# Mutating a minibinder against a ribonuclease P protein

A tyrosine stands out at this site, its ring and hydroxyl presented by a helix that also carries alanines and lysines, next to a set of strands. The target is the ribonuclease P protein component from an unclassified member of the Armatimonadota, possibly a single domain of it. All structures here are modeled, and every effect on binding is a prediction drawn from them rather than a measurement.

Target sequence: MLPSASRLKHKSGFAAVYAKGRSCATDLVVVYASRNRTSITRIGFSVSRKVGRAVERNRTKRVLREAMRRMLAELAGGYDLVVIARPPAANASFSDIRASLRTLLRRSGVLKGGRDS

Starting binder, a 92-residue minibinder: QLEALFEFFRDEIEKGGNDPEFLKLVKVVMKIFIRIQQPRREANGVKPSDIFDPFKDMTPDEKYEVLKSFIKKIFKNPEHAKELYEDFKELQ

Modelled complex:
């Protein structure tokens, strides 16, 4: 479970990240990343309706949240992130989801010390 | 042209935002916006559905703010603005 300070408020925060942020995707997930004006990185989650019914979407969201929670210490501060699950994520292993997220976070410049591009 | 689009989108969202022709125009907005964000990076695999599906679950205020932000970005390039506005005119 993410700390309260690391949660992106879904109403106004998601719109800003979608509009201003950079984005990239794997087959499983999409990450939007935008700089914010604080030292804290905040994370919001969304799941495609094509994943399934509410139970499956909630399960998928919890998997994304846990994967990001385990990577919190590796994230640079000062980003607003929106993580979106695509339909294949519902049947993907936790390890594959985490690897996808790590790849996208590195591409977005959000990982500490990582300057792959 | 921009204010007319903003008024149309606000009015349609207030009516419920379920008209099929309106939703087609929303998809056009999202398609153009994604193209602007990553013109050489369509291979990054981000598709309009990645934003459109979550969009359906937004509140009316959220829907309007997202669309307003996207349309403003589209209108910074006259060719993109023309593309969007031509589709909008067909709905009149």
């Amino acid at each position: 479970m993410l700390p309260s300070a690391s949660r992106l408020k879904h109403k106004s925060g998601f719109a800003a990240v979608y509009a201003k942020g950079r984005s990239c995707a794997t087959d499983l997930v999409v990450v939007y990343a935008s700089r914010n004006r604080t030292s804290i990185t905040r994370i919001g989650f969304s799941v495609s309706r094509k994943v399934g019914r509410a139970v499956e979407r909630n399960r998928t969201k919890r998997v994304l949240r846990e994967a990001m929670r385990r990577m919190l210490a590796e994230l640079a501060g000062g980003y607003d992130l929106v993580v979106i699950a695509r339909p294949p994520a519902a049947n993907a292993s936790f390890s594959d989801i985490r690897a996808s997220l790590r790849t996208l976070l590195r591409r977005s410049g959000v990982l500490k010390g990582g300057r792959d591009s | 042209q921009l204010e007319a689009l903003f008024e149309f989108f606000r009015d349609e969202i207030e009516k419920g935002g379920n008209d099929p022709e309106f939703l087609k125009l929303v998809k056009v907005v999202m398609k153009i916006f994604i193209r602007i964000q990553q013109p050489r990076r369509e291979a990054n695999g981000v598709k309009p559905s990645d934003i459109f599906d979550p969009f359906k679950d937004m509140t009316p205020d959220e829907k309007y703010e997202v669309l307003k932000s996207f349309i403003k970005k589209i209108f910074k390039n006259p060719e993109h603005a023309k593309e969007l506005y031509e589709d909008f005119k067909e709905l009149q």

The starting binder has no reliable placement on the target. Each trial mutates the best design so far, called the incumbent, and is compared with it. Mutations are always in the binder.

## Trial 1. p.Gln37Leu and p.Glu65Pro

With p.Gln37Leu and p.Glu65Pro in place, the binder plausibly binds the target worse, according to the prediction. Helix 2 loses an amide, and helix 4 takes a proline, which can disrupt helical hydrogen bonding. Neither design docks reliably, so no contact explains the decline, and both mutations are dropped.

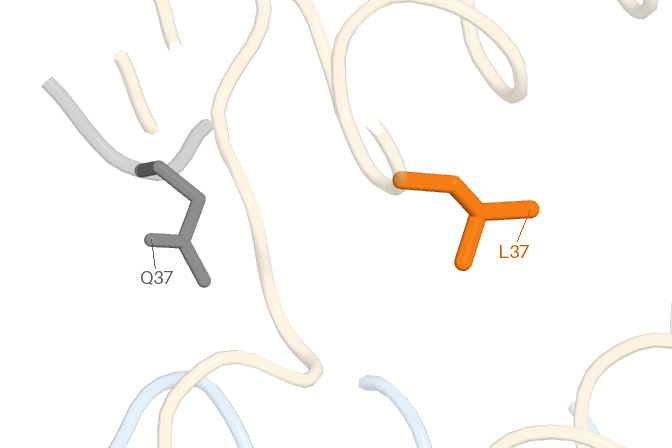
The p.Gln37Leu site, with the old binder laid onto the new pose, has no target residue close enough to draw; close-ups show old side chains in gray, new ones in orange and target residues in blue. In every panel, a dashed line is a polar contact in that particular model; the discussion ignores those that don't recur across predictions.

## Trial 2. p.Glu62Arg and p.Phe70Tyr

After p.Glu62Arg and p.Phe70Tyr, the modeled binder likely binds more loosely. Both lie in helix 4, one reversing a charge and the other adding a hydroxyl to a ring. Added positive charge may suit this basic target poorly, but the placement remains uncertain and neither mutation can be singled out. The starting design stays the incumbent.

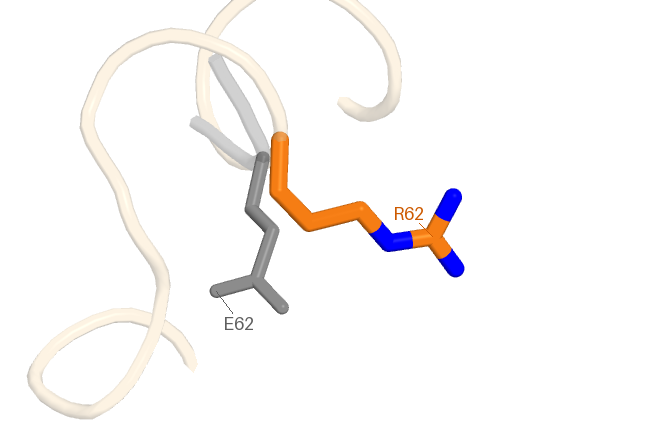
The p.Glu62Arg site, with the old binder laid onto the new pose and no target residue near enough to appear.

## Trial 3. p.Phe33Thr and p.Asn44Glu

Binding after p.Phe33Thr and p.Asn44Glu is tentatively predicted to be reduced. A large aromatic in helix 2 becomes small and polar, while a loop amide becomes an acid. Without a dependable complex the cause stays open, and the pair is discarded.

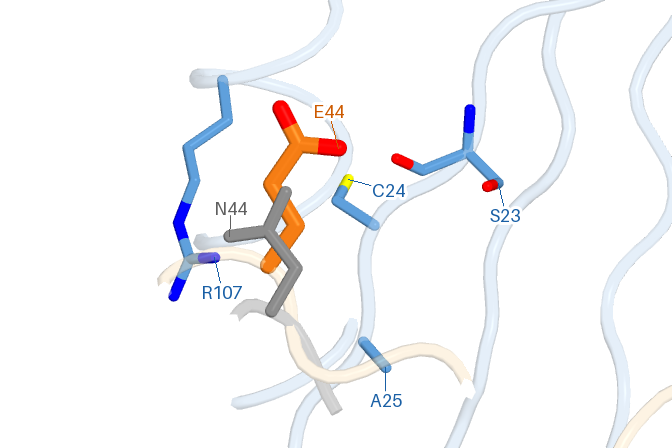
The p.Asn44Glu site with target Ser23, Cys24, Ala25 and Arg107.

## Trial 4. p.Gln37Val and p.Gln38His

In the variant carrying p.Gln37Val and p.Gln38His, the computed interaction with the target is weakened. Neighboring glutamines, in helix 2 and the following loop, give way to a branched hydrocarbon and an imidazole. There are still no trustworthy contacts to interpret, and neither mutation is kept.

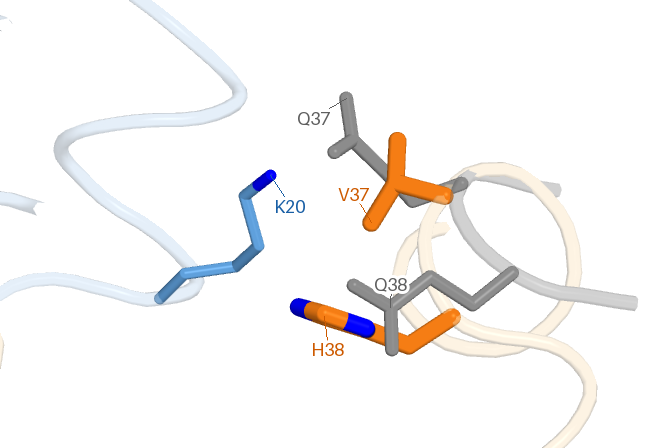
The p.Gln37Val and p.Gln38His sites with target Lys20, the old binder laid onto the new pose.

## Trial 5. p.Lys47Ser

The mutation p.Lys47Ser is a probable impairment to predicted binding. Removing a positive charge from this loop might seem helpful against a basic protein, yet the binder remains without a settled position. Contacts offer no explanation, and the lysine stays.

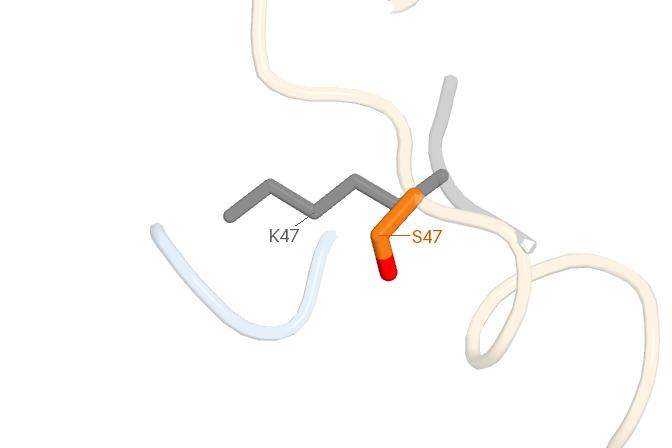
The p.Lys47Ser site, with the old binder laid onto the new pose and no target residue within drawing range.

## Trial 6. p.Pro54Asp

With p.Pro54Asp in place, the binder is predicted to bind the target far better. The proline in helix 3 had no assignable contacts, whereas the aspartate sits in a well-defined interface. It forms a salt bridge with target Lys11, hydrogen bonds to target Tyr18 and Ser46, and rests against Tyr18.

A short carboxylate appears well matched to this cluster of a positive charge and hydroxyl groups. Removing proline also restores a backbone amide hydrogen, which may steady the helix. This variant becomes the incumbent.

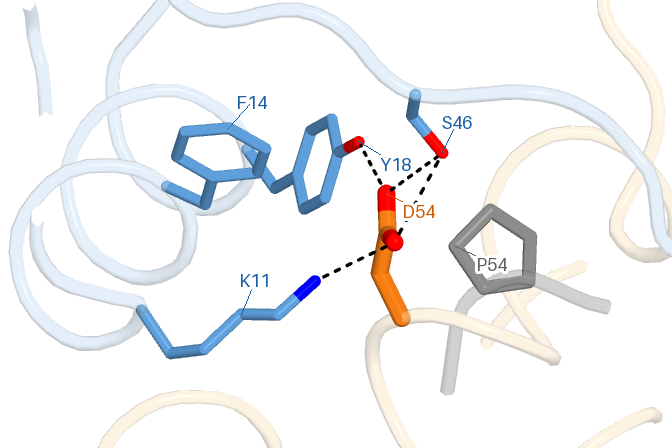
The p.Pro54Asp site with target Lys11, Phe14, Tyr18 and Ser46.

## Trial 7. p.Asp50Arg and p.Asp57Glu

After p.Asp50Arg and p.Asp57Glu, the modeled binder likely binds much more loosely. In the incumbent's helix 3, Asp50 lies against target Val30 and pairs with target Arg86, while Asp57 pairs with target Arg49. The variant no longer docks reliably. Placing arginine opposite arginine is the more obvious suspect, but the longer acid at position 57 is not tested separately. Both aspartates are retained.

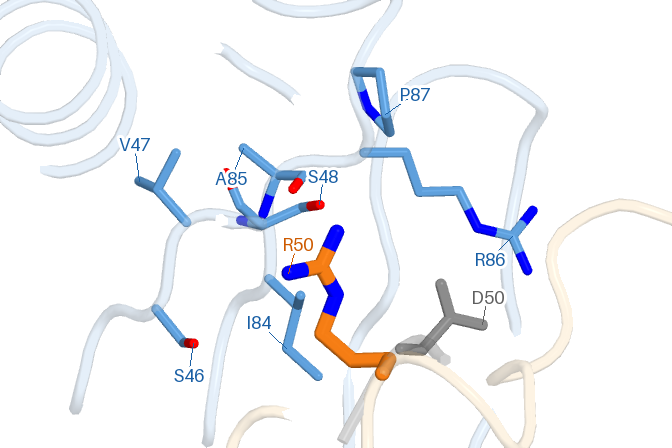
The p.Asp50Arg site, with the variant laid onto the earlier pose, among target residues including Ser46, Ile84 and Arg86.

## Trial 8. p.Lys56Glu

Binding after p.Lys56Glu is tentatively predicted to be unchanged. Lys56, in the binder's helix 3, holds a like charge near target Arg49, and glutamate turns that encounter into a salt bridge. The favorable pairing brings no clear benefit, perhaps because water competes for these flexible side chains. The incumbent keeps its lysine.

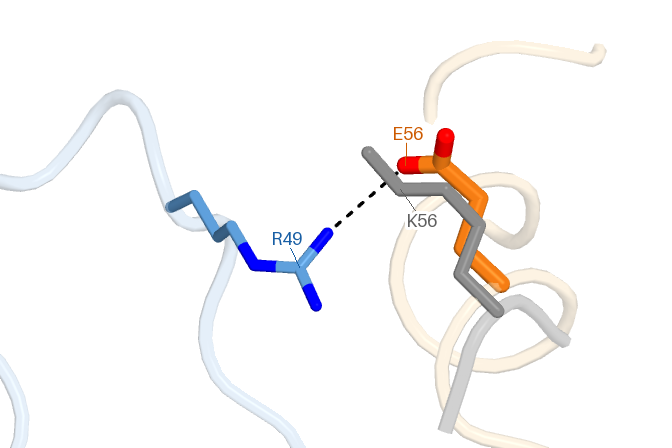
The p.Lys56Glu site with target Arg49.

## Trial 9. p.Phe70Arg

In the p.Phe70Arg variant, the computed interaction is greatly weakened. The binder's Phe70 reaches from helix 4 to cover target Tyr18 and Ala19, and with arginine there the model cannot place the binder with confidence. A ring and a methyl group presumably favor a nonpolar partner over a charged one that is costly to bury. Phe70 stays.

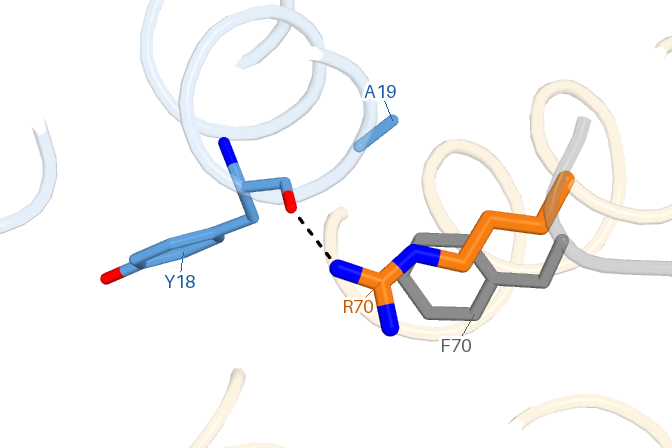
The p.Phe70Arg site with target Tyr18 and Ala19.

## Trial 10. p.Val46Pro and p.Met58Phe

Together, p.Val46Pro and p.Met58Phe are a probable large improvement in predicted binding. Both lie in binder loops. Val46 touched target Tyr32, whereas Pro46 lies along the target strand at Ser23, Cys24 and Ala25. Met58 met target Ala15 and Tyr18, and Phe58 keeps these partners while extending to Lys11 and Phe14.

Proline may hold its loop in a shape that fits the strand, and the phenyl ring may cover the target helix more fully. The gain cannot be divided between them. Both join Asp54 in the new incumbent.

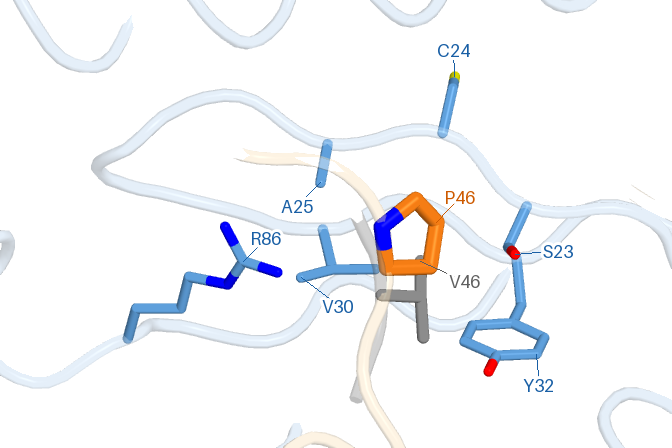
The p.Val46Pro site with target Ser23, Cys24, Ala25, Val30, Tyr32 and Arg86.

## Trial 11. p.Asp54Glu and p.Phe58Leu

With p.Asp54Glu and p.Phe58Leu in place, the binder plausibly binds far worse in the model. Glu54 still hydrogen bonds to target Ser46 and lies against Phe14 and Tyr18, but it lacks the aspartate's salt bridge to Lys11 and hydrogen bond to Tyr18. Leu58 retains only target Lys11 from the patch that phenylalanine covered.

Elsewhere, binder Asn44 leaves target Thr26 and binder Glu62 leaves target Ala15. These chemically conservative mutations seem to disturb the fit together, although this trial cannot apportion the loss. Neither is carried forward.

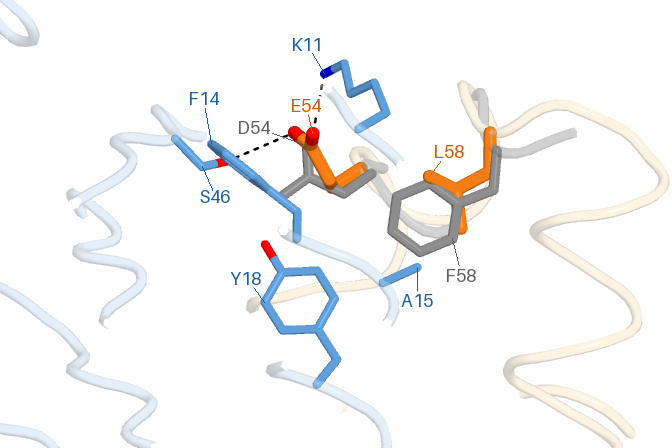
The p.Asp54Glu and p.Phe58Leu sites with target Lys11, Phe14, Ala15, Tyr18 and Ser46.

## Trial 12. p.Ile51Val

After p.Ile51Val, the modeled binder likely binds more loosely. Either residue, projecting from helix 3, touches target Tyr18 and Tyr32, so the partners alone do not explain the result. Valine is one carbon smaller and may fill the space beside the rings less completely. Ile51 is retained.

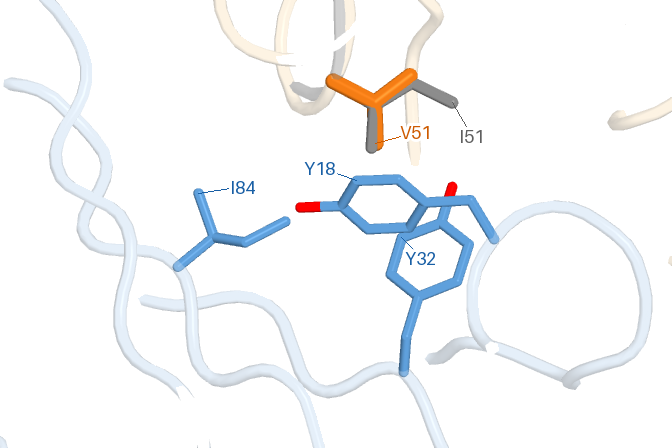
The p.Ile51Val site with target Tyr18, Tyr32 and Ile84.

## Trial 13. p.Asp50Met

Binding after p.Asp50Met is tentatively predicted to be sharply reduced. The aspartate contacts target Val30 and forms a salt bridge with Arg86; with methionine, the complex loses its defined arrangement. A nonpolar chain could in principle suit the valine, but it cannot pair with the arginine. Together with the arginine variant of trial 7, this suggests that the position needs negative charge, a short side chain, or both. Asp50 stays.

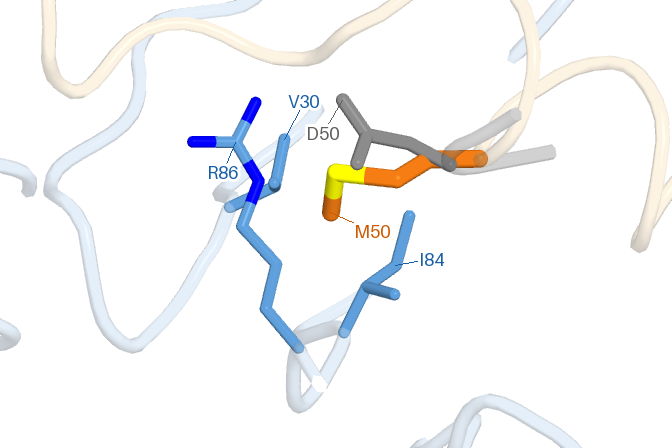
The p.Asp50Met site with target Val30, Ile84 and Arg86, the variant laid onto the earlier pose.

## Trial 14. p.Pro46Leu

In the p.Pro46Leu variant, the computed interaction is substantially weakened. Leucine keeps target Ser23 but trades Cys24 and Ala25 for Val30 and Tyr32. Binder Asp50 also loses its packing with target Val30, and binder Ser69 with target Ala19. The bulkier, less constrained residue may reseat the loop and shift distant parts of the interface. The incumbent keeps proline.

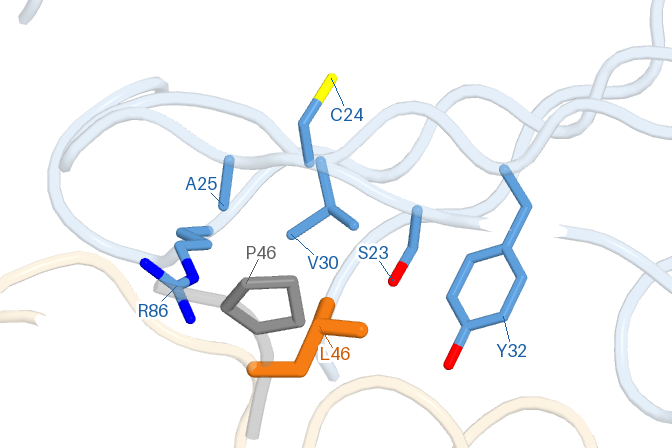
The p.Pro46Leu site with target Ser23, Cys24, Ala25, Val30, Tyr32 and Arg86.

## Trial 15. p.Ile34Glu

The mutation p.Ile34Glu is a probable impairment to predicted binding. Ile34, in the binder's helix 2, only grazes target Tyr32, while glutamate hydrogen bonds to both Tyr32 and Ser23. The new bonds do not account for a decline. They may fail to repay the cost of stripping water from a carboxylate, or isoleucine may support the binder's own fold. The mutation is dropped.

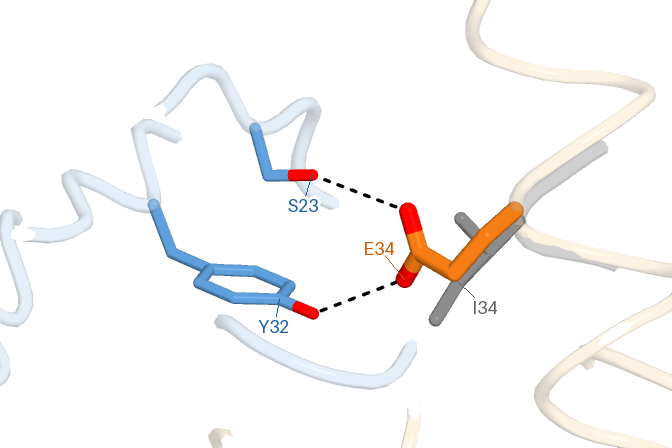
The p.Ile34Glu site with target Ser23 and Tyr32.

## Trial 16. p.Pro46Val and p.Lys47Trp

With p.Pro46Val and p.Lys47Trp in place, the binder is predicted to bind the target far worse. Valine holds target Ser23 and Cys24 but, like leucine, misses Ala25 and reaches Val30 and Tyr32. Tryptophan, like the lysine it replaces, makes only marginal contact with target Arg86.

Nearby, binder Asn44 loses its packing with target Asp27 and its backbone hydrogen bond to Arg86. The result is consistent with proline organizing this loop, though the bulky tryptophan may contribute to the loss. The incumbent is unchanged.

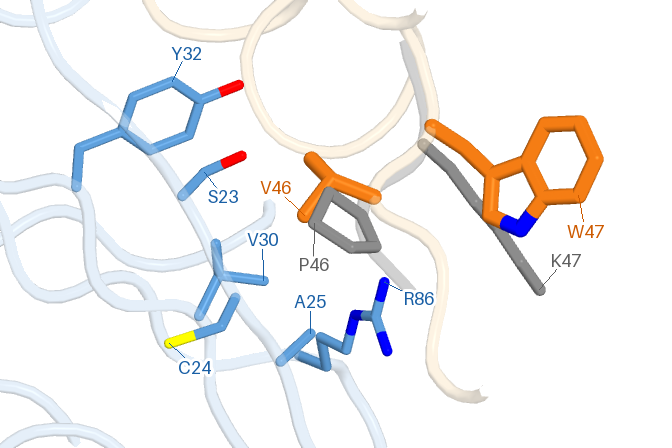
The p.Pro46Val and p.Lys47Trp sites with target Ser23, Cys24, Ala25, Val30, Tyr32 and Arg86.

## Trial 17. p.Phe58Leu

After p.Phe58Leu alone, the modeled binder likely binds more loosely. Leucine touches target Lys11 and Ala15 but gives up the aromatic Phe14 and Tyr18. Binder Glu62 and Ser69 lose their packing with target Ala15 and Ala19, respectively, and a new salt bridge from binder Asp53 to target Arg49 does not compensate.

The broad ring thus appears to matter. The decline is smaller than in trial 11, which suggests that p.Asp54Glu added its own penalty there. Phe58 is retained.

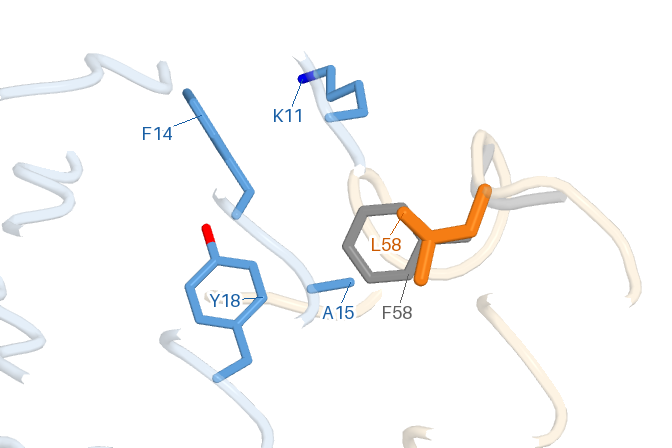
The p.Phe58Leu site with target Lys11, Phe14, Ala15 and Tyr18.

## The best design and what the target favors

The overall best is the design from trial 10, which carries p.Val46Pro, p.Pro54Asp and p.Met58Phe. It is predicted to bind far better than the start, with a confidently modeled interface.

Final sequence: QLEALFEFFRDEIEKGGNDPEFLKLVKVVMKIFIRIQQPRREANGPKPSDIFDDFKDFTPDEKYEVLKSFIKKIFKNPEHAKELYEDFKELQ

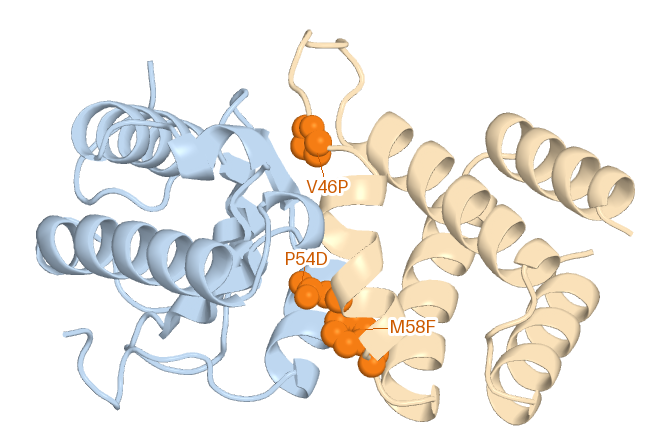
The final complex, with the target in pale blue, the binder in pale orange and side chains that differ from the start as orange spheres.

The predictions favor a binder that surrounds target Tyr18. Binder Ile51, Phe58 and Phe70 supply large nonpolar surfaces around it, with the phenylalanines extending along the target helix. Asp54 supplies a short acid that links Tyr18, Lys11 and Ser46. On the strand side, the models prefer aspartate at binder position 50, opposite target Arg86, and a compact, rigid proline at position 46, against target Ser23 to Ala25.

Other contacts complete the modeled interface, though none is tested in isolation. Binder Gln37 and Gln38 hydrogen bond to the target backbone at Gly21 and Ser23, and binder Ser69 and Lys73 do so at Ala19. Binder Glu42 pairs with target Arg107, Asn44 and Gly45 make backbone hydrogen bonds with target Arg86, and Glu62 and Val66 rest on target Ala15.

The predictions disfavor shrinking binder residues 51 or 58, placing arginine at 70, replacing Asp50 with a nonpolar or basic residue, exchanging Pro46 for a branched side chain and, less directly, lengthening Asp54. Extra polar contacts are not enough in themselves: a salt bridge from position 56 leaves predicted binding about the same, and hydrogen bonds from a glutamate at position 34 accompany a predicted loss.